# Swapping side chains on a nanobody against SecB

The target is preprotein translocase subunit SecB from Arcanobacterium.

Target sequence: MTLDKIALEHVKVVKSGVENLIRSENVQIDQADKLNVETNISFYVPQAINNELLVDVEFLIKTQIANVNIHVRGIYHSEDDLSALPKDYDWESFLSGQVVSDVLPYVRVYVSQLCGMIDIPAIPLMLKDRETMPAGEGV

Starting nanobody, numbered sequentially: QVQLVETGGGLVQPGGSLRLSCTASGFNFGDNNMHWVRQAPGKGLEWLSGIQAGTNFLFYADSVKGRFTISRDNAKNTLYLQMNSLQPDDTAVYFCAKGDRPFTIRPTDYWGQGTQVTVSS

Structure prediction before any mutation:
């Protein structure tokens, strides 16, 4: 059995937040093009129950002007009973590929909304080795 | 020669915190997947967390979700495990390990000597 027959049915936000780092005398508030964005993506081992897979992913985004955290849960449905997966199944490809691709659009919206709450422009989400890098820069 | 040396274990009360360190030598630290694994008394090995080489991806077992945080400092060749909200069931020898997969560590991979963590009131 492969995971190519599994589809995202729903995304829930488990937890989210934003910390405003701007000080009243900080002149760097207008540095959108010079923003240093560090993103950590934490994956948890998925929980399989019959034909459903619960996938938790946490984004931690640190910048000079704000820190943003978003914990989402993807609820996936499989046509196959997931109990057929080996106990030592390697989730890496599914998590770092399909799951990231599926949840990223939701996370981008949430980041924009949280940034709006503290009156800053939306922080772009940058994924390191799993993003499509411009070809002229990767080599 | 690959060497992994764990430090930071000890006795802590329930609800407490510890930070484990693993100093690595003999290989290119930043180019390798690194892991934390533990073994409770009389129990088998339990994989806890891994960090994938060359990425910002971190991986965790469900048993430590929300309580443990893996990190690394490539300049110091050091892997860390921040452990919060510790409970007696976390009592174990904690090992640092180097392997070629982010979710799997094998007995034939490279392991440290381990550091004892005891959670007791």

All structures and binding effects here are computed rather than measured.

## Round 1: F59Y/R101Y

Q: Does F59Y/R101Y make the starting nanobody a better binder?

A: No, it is predicted to be about the same. In CDR2, Y59 rests against target F43 and L95 just as phenylalanine does. In CDR3, Y101 gives up arginine's salt bridge to target D90, suggesting that this bridge is dispensable. Neither swap is kept.

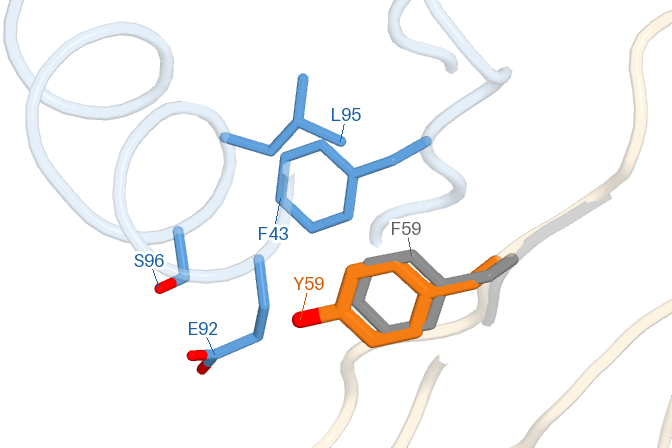
F59Y beside target F43, E92, L95 and S96, with the old side chain gray, the new one orange and target residues blue. Only one of the repeated predictions is pictured each time, with dashes for its possible hydrogen bonds; the description keeps to bonds found in a majority of the models.

## Round 2: F59M

Q: If we make F59M, do we lose affinity?

A: Yes, predicted affinity falls sharply. The variant cannot be placed reliably, so its contacts are unknown. The flat ring of F59 probably fits target F43 and L95 better than flexible methionine does, and it stays.

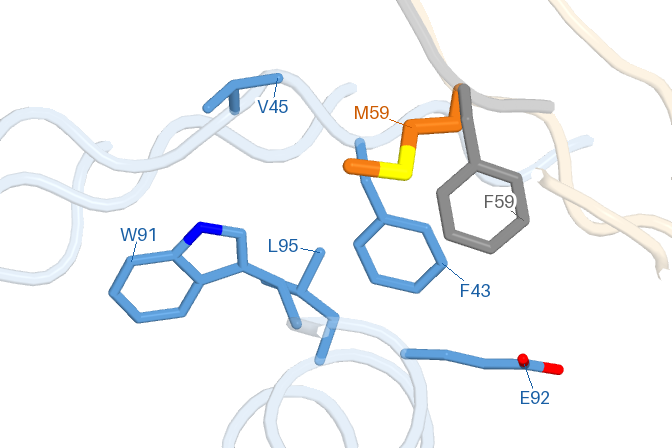
F59M with target F43, V45, W91, E92 and L95.

## Round 3: F57L

Q: What is the impact of F57L on binding strength?

A: Predicted strength decreases, so F57 stays. Leucine at this CDR2 position still reaches target I41, F43 and S96, but the pose shifts and binder N56 stops packing against target T39. The smaller side chain may fill the space less well.

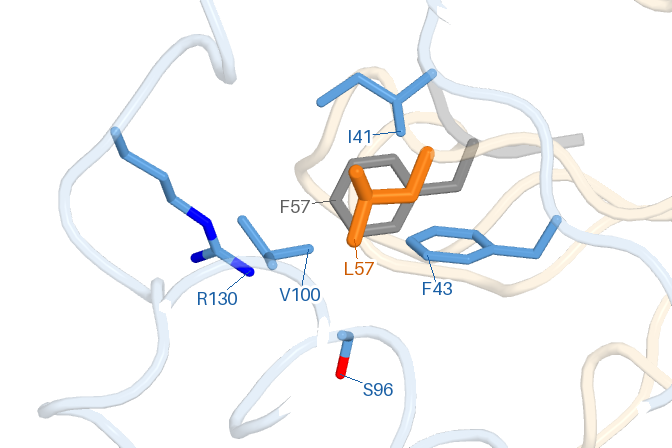
F57L among target I41, F43, S96, V100 and R130.

## Round 4: T55V

Q: Does T55V make this a better binder?

A: No, the prediction hardly changes, and the swap is dropped. In CDR2, threonine only grazes target D129, and similarly sized valine grazes target K128 and D129. Binder N56 loses its contacts with target T39, and binder K65 its packing against target D56, at little apparent cost.

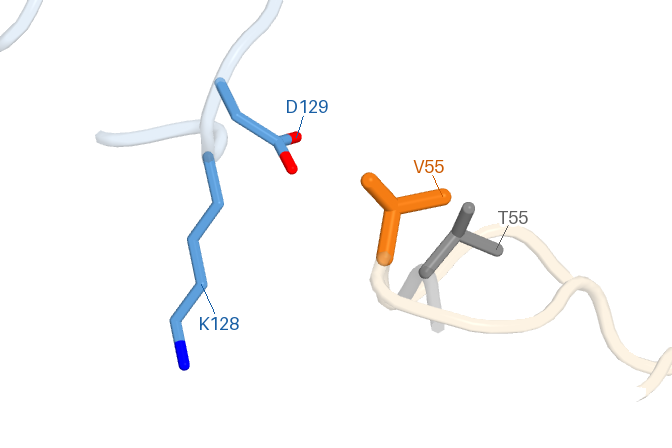
T55V next to target K128 and D129.

## Round 5: F57D

Q: If we make F57D, does affinity suffer?

A: Yes, modelled affinity drops steeply, and we keep F57. No dependable pose emerges, but replacing a ring with a short, charged side chain beside hydrophobic target I41 and F43 is probably costly.

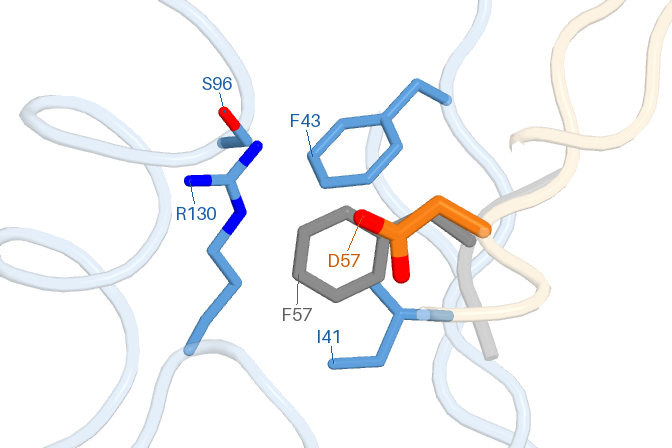
F57D laid onto the earlier design's pose, with target I41, F43, S96 and R130.

## Round 6: F59Y/R101L

Q: How does F59Y/R101L affect binding strength?

A: Computed strength is essentially unaffected. Y59 again preserves the packing against target F43 and L95, while L101 merely brushes target D90, where arginine makes a salt bridge. The start remains the best design so far.

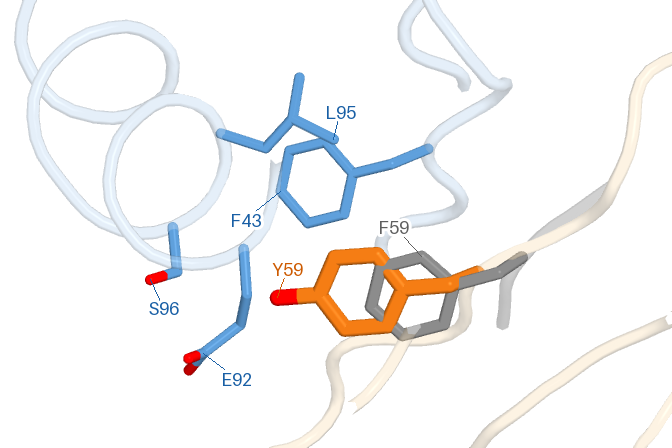
F59Y with target F43, E92, L95 and S96.

## Round 7: F103R

Q: Does F103R improve the binder?

A: No, it is predicted to be far worse and is discarded. F103, in CDR3, lies against target V45, W91, E92 and L95. The variant has no trustworthy pose, but this largely hydrophobic patch is plausibly a poor home for arginine's charge.

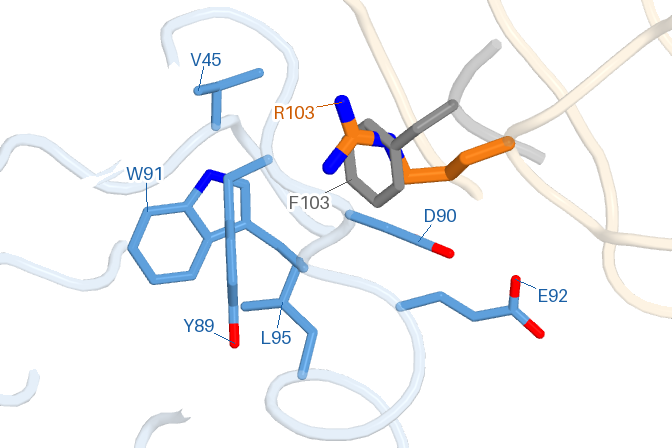
F103R with target V45, Y89, D90, W91, E92 and L95.

## Round 8: Q52K

Q: If we make Q52K, do we lose affinity?

A: No, we gain predicted affinity. In CDR2, glutamine's hydrogen bond to target E92 becomes a salt bridge with added packing, which likely explains the gain. Binder F59 also picks up target E92, although binder N56 loses its packing against target T39 and binder R101 its bridge to target D90. This becomes the best design so far.

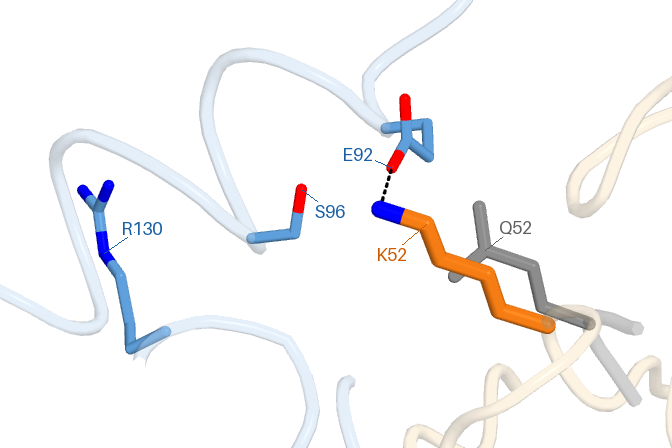
Q52K near target E92, S96 and R130.

## Round 9: K52R/F57K

Q: What does K52R/F57K do to binding strength?

A: Predicted strength decreases greatly, and neither swap is kept. R52 maintains the salt bridge to target E92. K57 retains only target F43, losing target I41 and S96, while binder L58 loses contact with target N40. The missing ring is the likelier cause, though the swaps are not tested separately.

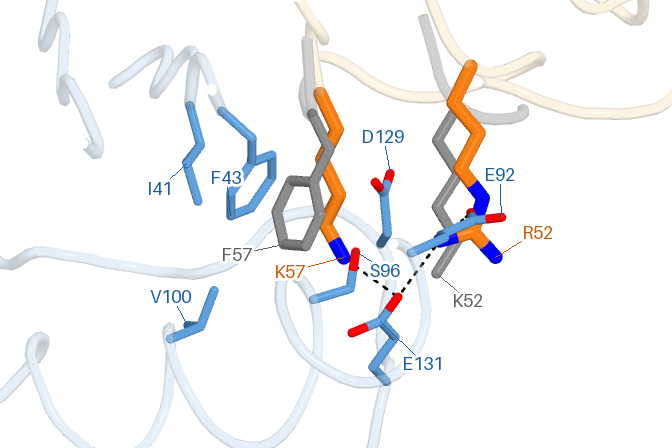
K52R/F57K with target residues including I41, F43, E92 and S96.

## Round 10: L58M/T108I

Q: Does L58M/T108I make a better binder?

A: Yes, it is predicted to, and both swaps carry forward. In CDR2, M58 keeps leucine's backbone hydrogen bonds to target I41 and F43 and its packing against target N40, but loses target S42. Position 108, in CDR3, has no lasting target contact before or after. Binder R101 regains its bridge to target D90, but the contacts neither clearly explain the gain nor assign it to one swap.

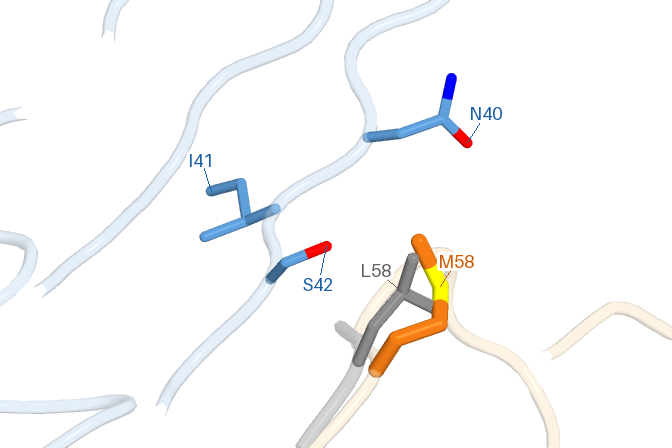
L58M alongside target N40, I41 and S42.

## Round 11: F103M

Q: If we make F103M, do we give up affinity?

A: No, computed affinity rises, and M103 joins the best design so far. Methionine keeps the ring's contacts with target W91, E92 and L95 while losing target V45. A flexible hydrophobic chain may settle more comfortably here, though the contacts alone don't show why.

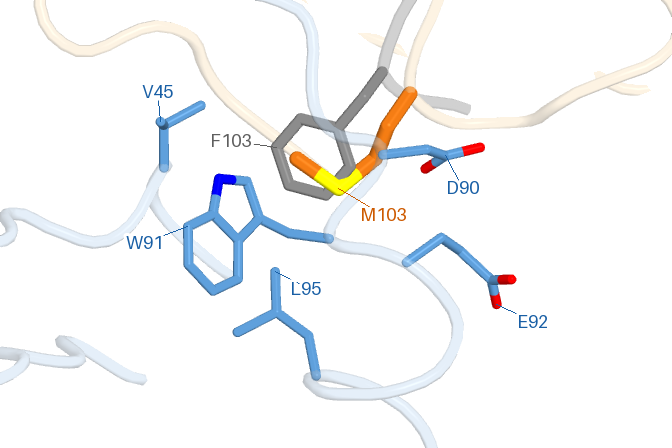
F103M with target V45, D90, W91, E92 and L95.

## Round 12: P102I

Q: What is the impact of P102I on binding strength?

A: Predicted strength is about the same, so proline stays. Either residue at this CDR3 position leans on target E92. Elsewhere, binder D31 gains a salt bridge to target R130, and binder F57 and M103 reach target V100 and V45 respectively, while binder R101 loses its bridge to target D90. New contacts need not mean a better design.

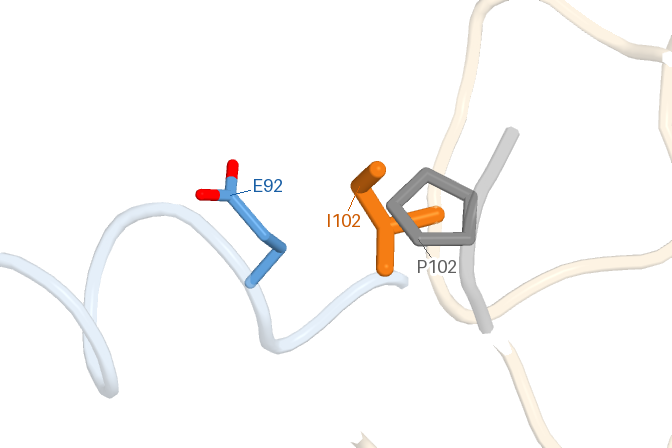
P102I beside target E92.

## Round 13: F57K/M58D

Q: Does F57K/M58D give us a better binder?

A: No, a far worse one is predicted, with no reliable pose, and both swaps are dropped. Charging two hydrophobic positions may disrupt both the packing and the backbone pairing at target I41 and F43. Their separate effects are unknown.

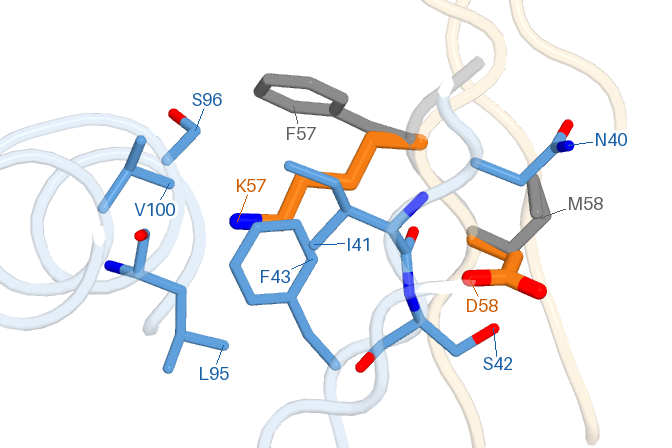
F57K/M58D laid onto the earlier design's pose, with target residues including N40, I41, S42 and F43.

## Round 14: G54R/F59I

Q: If we make G54R/F59I, do we lose affinity?

A: Yes, expected affinity falls a long way, and the pair is set aside. In CDR2, R54 just skims target T132, where glycine has no steady contact. I59 keeps target F43 and E92 but loses target L95, while binder M103 gains target V45. Round 2 points toward the lost ring as the cause, though G54R may contribute.

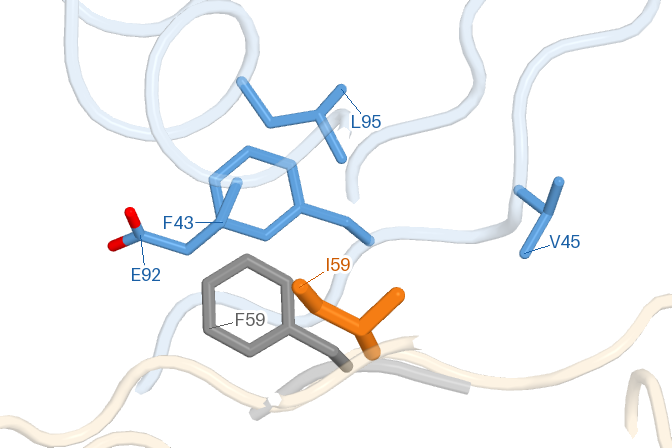
F59I with target F43, V45, E92 and L95.

## Round 15: G54E/M103R

Q: How does G54E/M103R change binding strength?

A: Modelled strength decreases sharply, so neither swap stays. E54, like glycine, finds no consistent partner. R103 trades methionine's packing against target W91, E92 and L95 for glancing contact with target D90 and E92. Binder F57 gains target V100, but binder R101 loses its bridge to target D90 and binder P102 its contact with target E92. Given round 7, arginine is the main suspect.

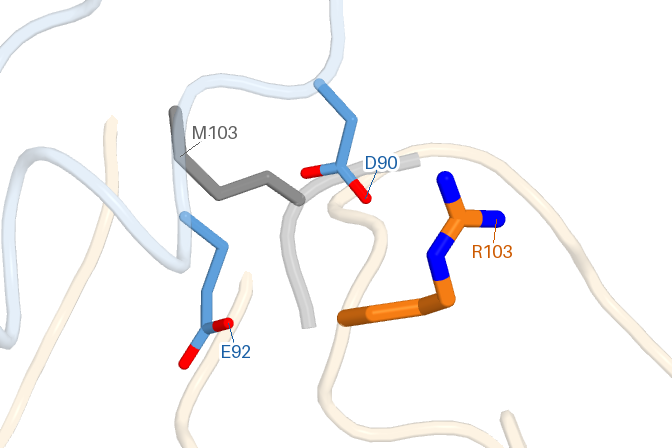
M103R near target D90 and E92, with the old binder laid onto the new pose.

## What this target wants from a binder

The best design overall comes from round 11. It carries Q52K/L58M/F103M/T108I and is predicted to bind far better than the start, with a confidently modelled interface.

Final sequence: QVQLVETGGGLVQPGGSLRLSCTASGFNFGDNNMHWVRQAPGKGLEWLSGIKAGTNFMFYADSVKGRFTISRDNAKNTLYLQMNSLQPDDTAVYFCAKGDRPMTIRPIDYWGQGTQVTVSS

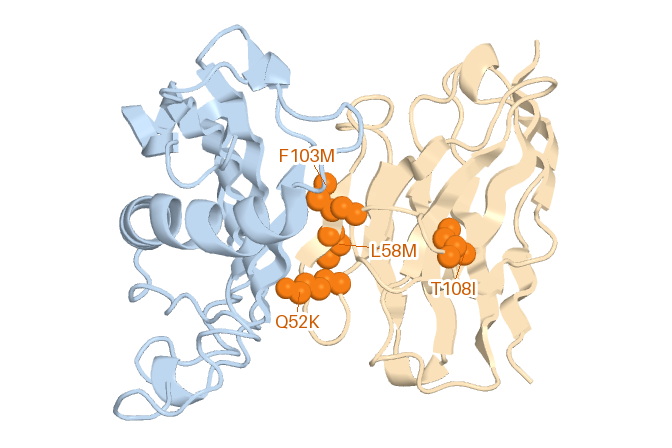
The final complex, with the target pale blue, the binder pale orange and side chains that differ from the start as orange spheres.

The predictions favor a binder that pairs with the target's strand: binder N56, M58 and Y60 make backbone hydrogen bonds along target I41, F43 and the adjoining loop residue V45. Beside them, aromatic rings are preferred at binder positions 57 and 59, covering target I41, F43 and L95. Phenylalanine does best of the residues tried at 57, and tyrosine appears acceptable at 59.

They also favor lysine at binder position 52, opposite target E92, and a hydrophobic side chain at 103 against target W91 and L95, with methionine ahead of phenylalanine. L58M and T108I are supported only as a pair. Binder positions 55, 101 and 102 tolerate the swaps tried.

The changes to avoid, according to the predictions, are removing the ring at binder position 57 or 59 and putting a charge into the hydrophobic contacts at 57 or 103.